# Nanobody mutations against a NitT/TauT transporter ATP-binding protein

The target is the NitT/TauT family transport system ATP-binding protein from [Pseudomonas] boreopolis.

Target sequence: MLQLLRLAELEGGDLRLTATGQRFVEAGTDARKHLLSQQLATYVPLAAHIRRVLDDRASHQAPLSRFSDELEDHMSEDNAAQTLRAVISWARYGEYFAYDEQAGLLTLDNPT

Starting nanobody, numbered sequentially: QVQLVESGGGSVQAGGSLRLSCAASGSIDYIHLLGWYRQAPGKQRELVAAIISRRYTNYADFVKGRFTISRDNAKNTVYLQMNSLKPEDTAVYYCKAFVAKGPYYIDYSEYWGQGTQVTVSS

Predicted structure:
């Protein structure tokens, strides 16, 4: 995940922070969350796709099945669940979007 | 395969303007990111400006309103209007595309243009 978000890179087999990664570790909590949401938007197209769908809906909400059904046309149910779980975990931390597990709903608190 | 063709680079005096253009062509289902990075000698390549998810705009902090990115929705072409240029803007400017393979938003390829030189004299 760190390399995907461009926060780290391999150099001679060793994992090293990028300039953005250094900013991330040095930042305060609010700045870190904002930086993470920027990196998700930029480098994780699935996260950006989810965010765009939520932004474009009047309710700013969508059921998780909206995206799991889409992914399952092209991968196993287990892989789709793992992929969405990972993306949701990072998006929650970065406040890029939210997930209500009990309702099964992805939501926005900060629509744009 | 995707090809990126940059144009519009050149030399200007400080305070001047340039407009960069990048056209993406080839086998394109969905472009997640289309935009500009730059690299000065001895420095890391860095984001300048990009359009993300066909809707969102991301600018590097050093741009500070001097550059504007725009897109021709019909042509997979992105433009960078660069105003109030400073000598520290001197770099090779690279077009970048981050392209999804198929409708799944899972498989991606990165494509770079060959770069266009921008030189800003004092």

All structures and binding outcomes here are computed predictions, not measurements.

## Side chains across the three CDRs

Trial 1. What's the verdict on the binder mutation Y108I?

Result: Unfavourable, with weaker predicted binding. Tyr108 in CDR3 packs against target Pro45, while the isoleucine variant has no reliable pose. Hydrophobic character alone apparently isn't enough here. The starting design remains the parent sequence.

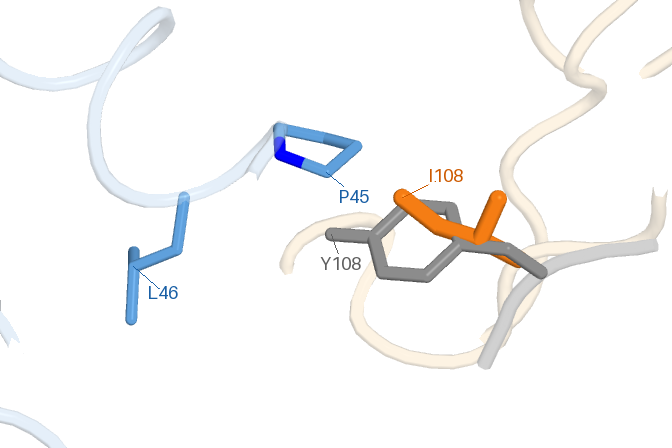
Y108I laid onto the parent's pose near target Pro45 and Leu46, with the old side chain gray, the new one orange and target residues blue. Each close-up shows one of several predicted models, with close polar atoms joined by dashes; only those that persist from model to model count as bonds in the text.

Trial 2. Does I52L affect how the binder binds the target?

Result: It seems to: predicted binding weakens sharply. Ile52 in CDR2 rests against target Ala41 and Thr42, and the variant cannot be placed with confidence. Leucine is the same size but branches farther from the backbone, so shape may matter.

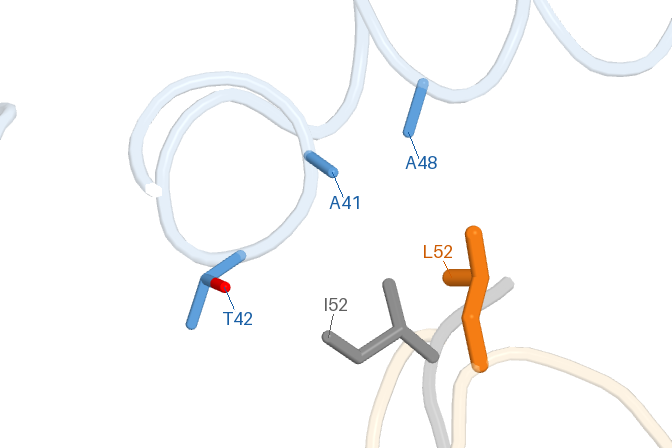
I52L laid onto the parent's pose near target Ala41, Thr42 and Ala48.

Trial 3. Does Y56F damage the interface?

Result: Yes, predicted binding suffers. Tyr56 in CDR2 lies against target Arg52 and hydrogen-bonds to target Asp55. The variant's pose is uncertain, but phenylalanine lacks only the hydroxyl, which suggests that this polar group matters.

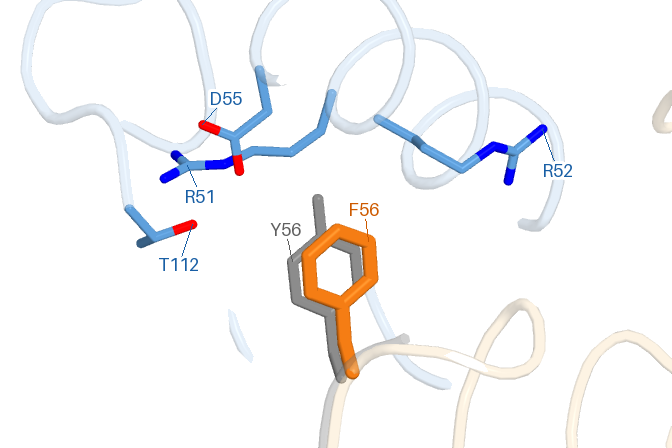
Y56F near target Arg51, Arg52 and Asp55.

Trial 4. Is F98K likely to be harmful?

Result: Yes, it is predicted to be very harmful to binding. Phe98 in CDR3 covers target Tyr43 and Pro45, and no dependable pose emerges with lysine. A flexible, charged chain is probably a poor partner for those rings.

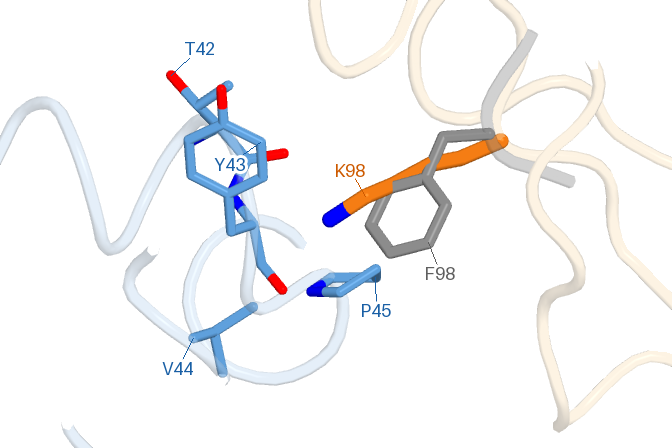
F98K laid onto the parent's pose near target Thr42, Tyr43 and Pro45.

Trial 5. Only variants predicted to improve binding are worth making. Does Y108M qualify?

Result: It doesn't; predicted binding falls steeply. Methionine replaces the CDR3 tyrosine on target Pro45 and leaves the complex unresolved. Its long, flexible chain may fit poorly, though there are no new contacts to confirm that.

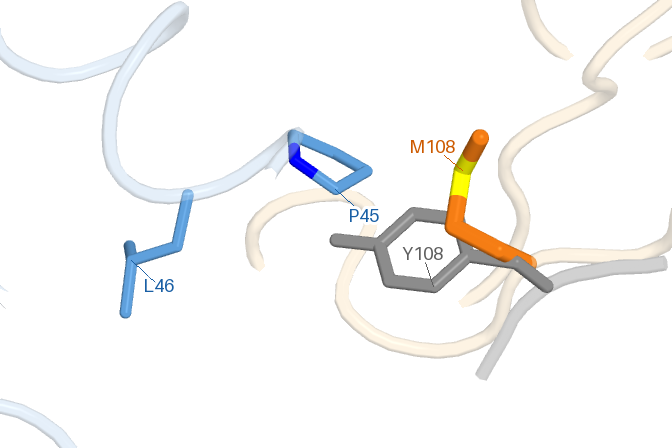
Y108M near target Pro45 and Leu46.

Trial 6. What's the verdict on H32N?

Result: Strongly unfavourable, with much weaker predicted binding. His32 in CDR1 hydrogen-bonds to the backbone of target Ala41 and Thr42 and leans on Pro45. The variant has no trustworthy placement. Asparagine can also hydrogen-bond, but probably lacks the reach and flat ring to do both jobs.

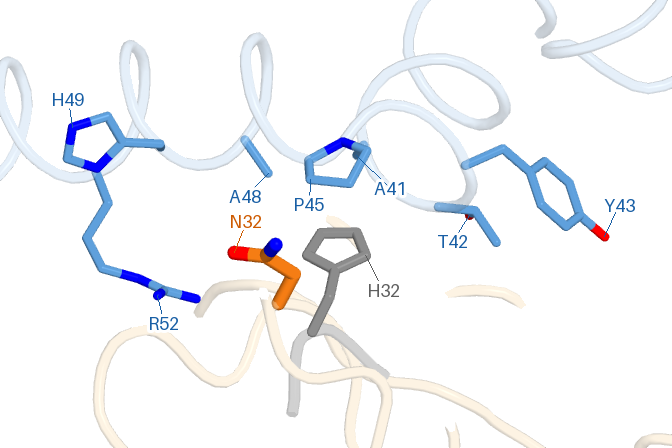
H32N near target Ala41, Thr42 and Pro45.

## Charged contacts of CDR2 and CDR3

Trial 7. Do Y56R and E110D together affect how the binder binds?

Result: They seem to: predicted binding weakens. In the parent sequence, Tyr56 contacts target Arg52 and Asp55, and Glu110 in CDR3 forms a salt bridge with target Arg6. The variant's pose is doubtful. Arginine may be repelled by target Arg52, and aspartate may fall short of Arg6, but neither mutation can be blamed individually.

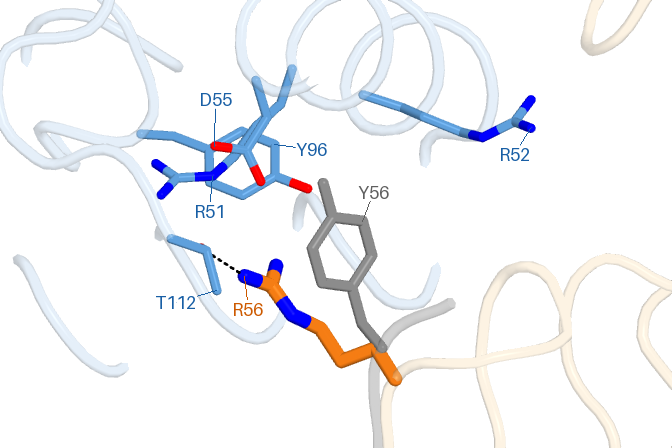
Y56R near target Arg51, Arg52 and Asp55.

Trial 8. Does R55K damage the interface?

Result: Yes, binding is expected to suffer. Arg55 in CDR2 packs against target Asp55, forms a salt bridge with Asp56 and hydrogen-bonds to the Thr112 backbone. Lysine keeps the charge yet gives no clear pose, so arginine's broader hydrogen-bonding head may matter.

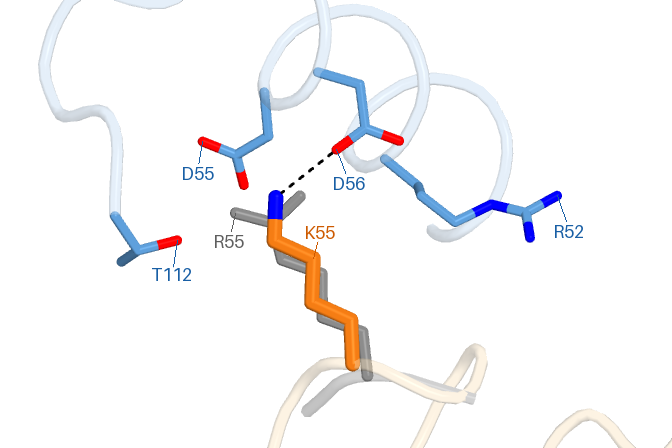
R55K near target Asp55, Asp56 and Thr112.

## The CDR3 loop and the CDR2 patch

Trial 9. Is G102S likely to be harmful?

Result: No, it is predicted to benefit binding greatly. Neither glycine nor serine at this CDR3 position keeps steady contact with the target. Elsewhere, binder Ser53 gains a hydrogen bond to target Arg52, and binder Arg55 gains packing on Arg52 and a salt bridge with target Asp55. Binder Tyr37 loses its hydrogen bond to target Tyr43, while binder Phe98 and Tyr105 lose packing on target Pro45 and His49, respectively.

Serine is less flexible than glycine and may steady the loop, although the contacts don't establish this. The variant becomes the parent sequence.

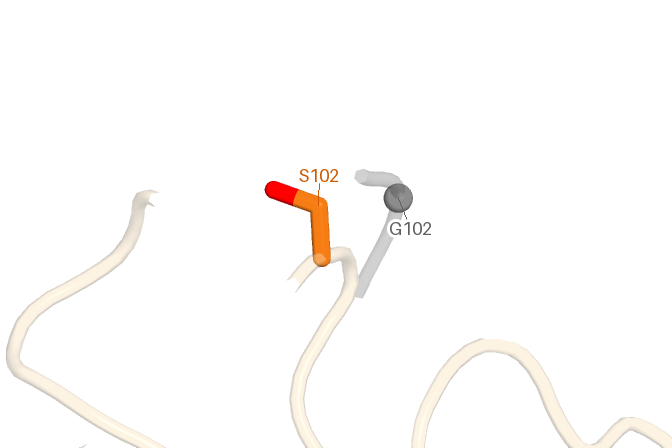
G102S, with no target residue close enough to be drawn.

Trial 10. Does S53R qualify as an improvement?

Result: It doesn't; predicted binding drops sharply. Ser53 in CDR2 sits against target Ala48 and hydrogen-bonds to target Arg52. Arginine leaves the pose in doubt, plausibly because it crowds the site and brings like charges together.

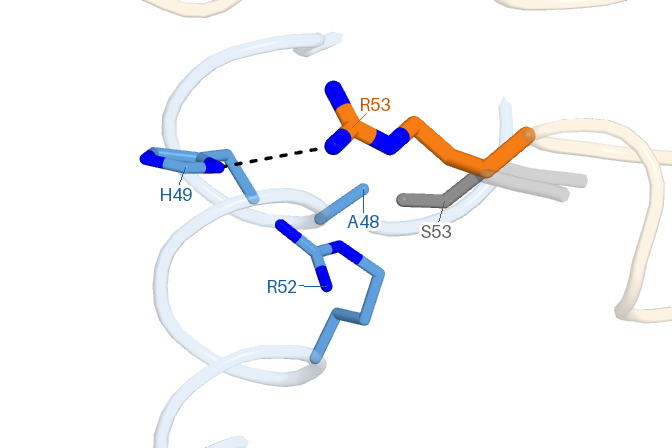
S53R near target Ala48, His49 and Arg52.

Trial 11. What's the verdict on Y56W?

Result: Unfavourable, with weaker modelled binding. Tyr56 now packs against target Arg51, Arg52 and Asp55, hydrogen-bonding to Asp55 and to both arginines' backbones. Tryptophan packs against target Ala48, Arg51 and Arg52 but makes none of those bonds. Binder Arg55 also loses its salt bridge to Asp55 and its bond to Thr112. As with phenylalanine, a ring apparently cannot replace tyrosine's hydrogen bonding.

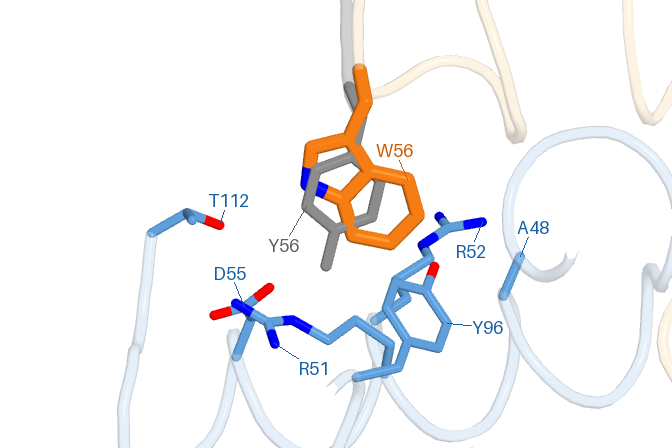
Y56W near target Ala48, Arg51, Arg52 and Asp55.

Trial 12. Does P103D affect how the binder binds?

Result: It seems to: computed binding weakens greatly. Pro103 in CDR3 makes a backbone-to-backbone hydrogen bond with target Leu46 and packs against His49, whereas aspartate only grazes His49. Binder Tyr104, Ile106 and Tyr108 lose contacts with target Glu70, Leu4 and Pro45, respectively. Binder Arg54 and Lys96 also approach the like-charged target Arg52 and Arg6. Such widespread changes suggest that proline holds the loop in shape.

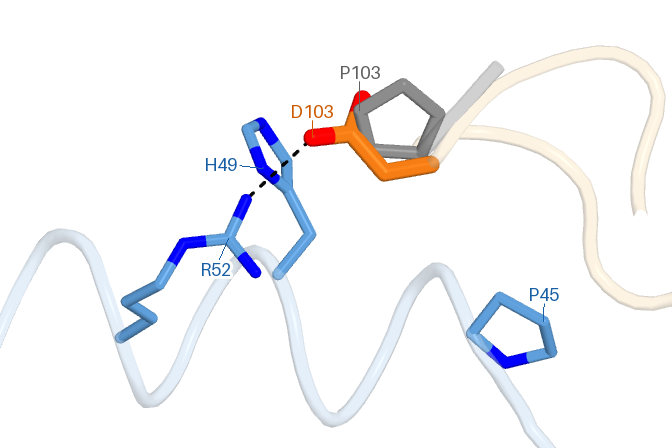
P103D near target Pro45, His49 and Arg52.

## CDR1 and CDR3 around target residues 42 to 49

Trial 13. Do L33F and Y105T together damage the interface?

Result: No, they are predicted to benefit binding. In CDR1, Leu33 only brushes target Thr42, while the larger phenylalanine packs against it. In CDR3, threonine keeps Tyr105's backbone hydrogen bond to target Leu46, which needs no aromatic side chain.

The gain comes despite binder Tyr104 losing its hydrogen bond to target Glu70 and binder Lys96 nearing target Arg6. Better packing may contribute, but neither mutation is tested alone. Both enter the parent sequence.

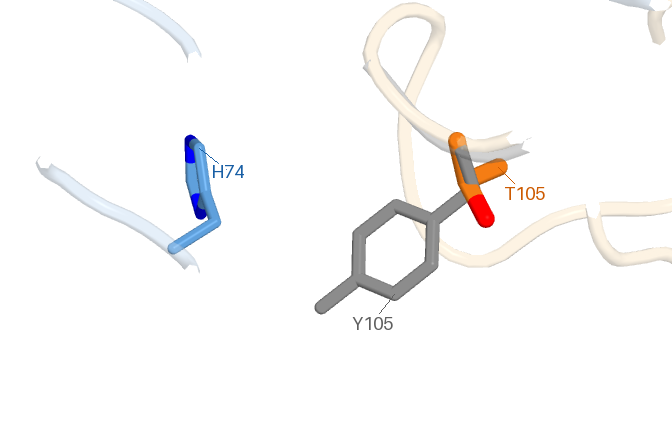
Y105T near target His74.

Trial 14. Is Y108V likely to be harmful?

Result: No, a large gain in binding is predicted. Tyr108 now hydrogen-bonds to target Arg6 and packs against Tyr43 and Pro45. Valine keeps that packing and bonds to Arg6 through its backbone. Binder Ile106 and Asp107 gain packing on target Leu46 and Leu4, respectively. Binder Tyr104 regains its bond to target Glu70, and binder Lys96 moves clear of Arg6. Binder Ile52's packing on target Thr42 and binder Arg55's salt bridge with target Asp55 are lost.

A compact side chain may let CDR3 settle closer. Isoleucine and methionine are larger, but they were also tried in a different parent sequence, so size may not be the whole explanation. Y108V is carried forward.

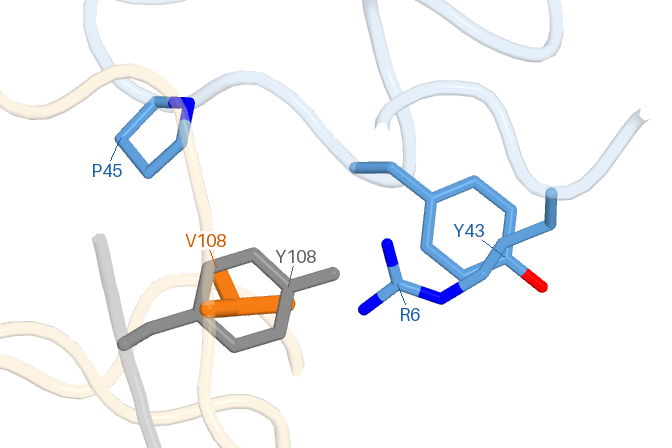
Y108V near target Arg6, Tyr43 and Pro45.

Trial 15. Does the pair Y30S and P103L qualify as an improvement?

Result: It doesn't; predicted binding goes far down. Tyr30 in CDR1 skims target Pro45 and Arg52, while serine makes no lasting contact. Leucine keeps Pro103's contacts with target Leu46 and His49. Elsewhere, binder Ser53 and Tyr56 lose backbone-mediated hydrogen bonds with target Arg52, and binder Tyr104 loses packing on His49.

New contacts from binder Arg55 to target Asp55, and from binder Ala100 to target Pro45, evidently don't compensate. Losing proline's rigidity could matter, but the mutations' effects cannot be separated.

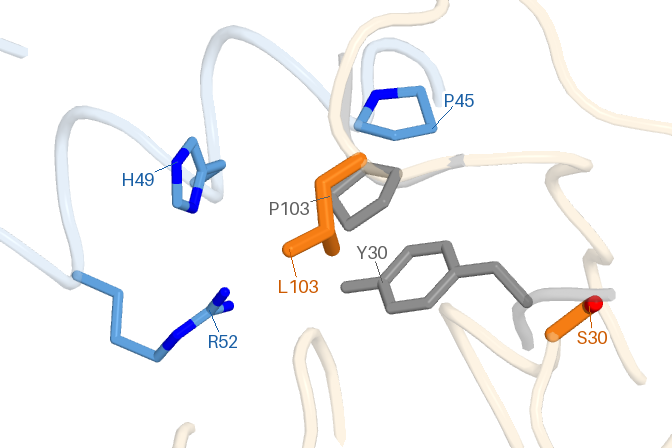
P103L and Y30S near target Pro45, His49 and Arg52.

Trial 16. What's the verdict on P103R?

Result: Strongly unfavourable, with much weaker predicted binding. Arginine replaces the proline that meets target Leu46 and His49, and no convincing pose remains. Acidic, hydrophobic and basic replacements all accompany large losses, which points to proline's shape more than to any one charge.

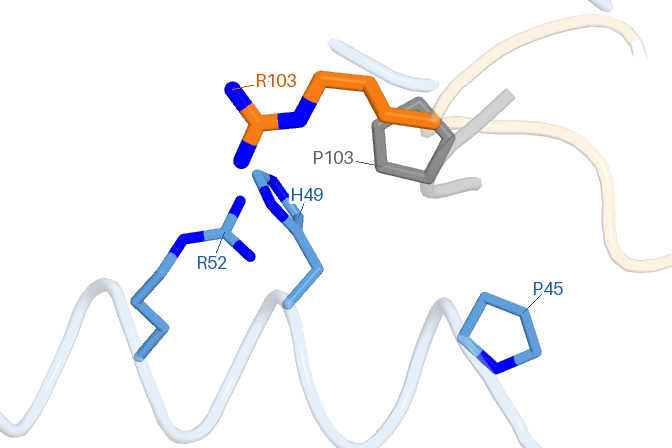
P103R laid onto the parent's pose near target Pro45, His49 and Arg52.

## The whole interface

The best design comes from trial 14 and carries L33F, G102S, Y105T and Y108V. Its modelled interface is confident, and it is predicted to bind far better than the starting nanobody.

Final sequence: QVQLVESGGGSVQAGGSLRLSCAASGSIDYIHFLGWYRQAPGKQRELVAAIISRRYTNYADFVKGRFTISRDNAKNTVYLQMNSLKPEDTAVYYCKAFVAKSPYTIDVSEYWGQGTQVTVSS

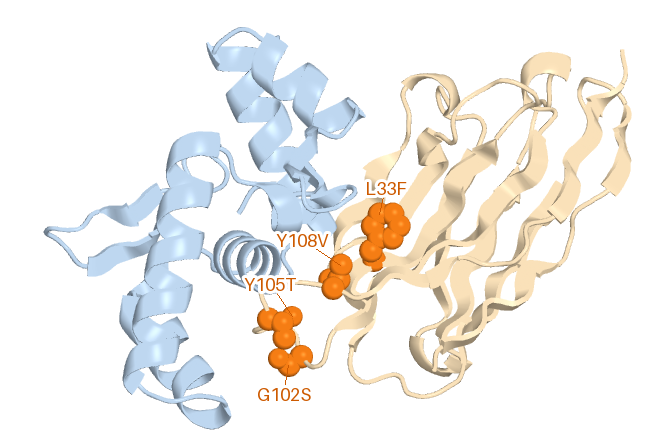
The final complex, with the target pale blue, the binder pale orange and side chains that differ from the start as orange spheres.

Over target residues 41 to 45, the predictions favour ring-bearing and compact side chains: binder His32 for backbone hydrogen bonds, Phe98 and Val108 for packing, and possibly Phe33. Around target Arg52, Asp55 and Asp56, they favour a small polar Ser53, Arg55 for a salt bridge and Tyr56 with its hydroxyl.

In CDR3, they favour Ser102 and a rigid Pro103, with the backbone at 103 and 105 bonding to target Leu46. Binder Tyr104 packs against target His49, Glu70, Leu71 and His74, and binder Ile106 covers target Leu4, Val44 and Leu46. The acidic binder residues Asp107 and Glu110 pair with target Arg6.

The predictions argue against positive charge at binder positions 53 and 98, methionine or isoleucine at 108, and replacing Pro103. Even the conservative-looking H32N, I52L, R55K and Y56F are best avoided.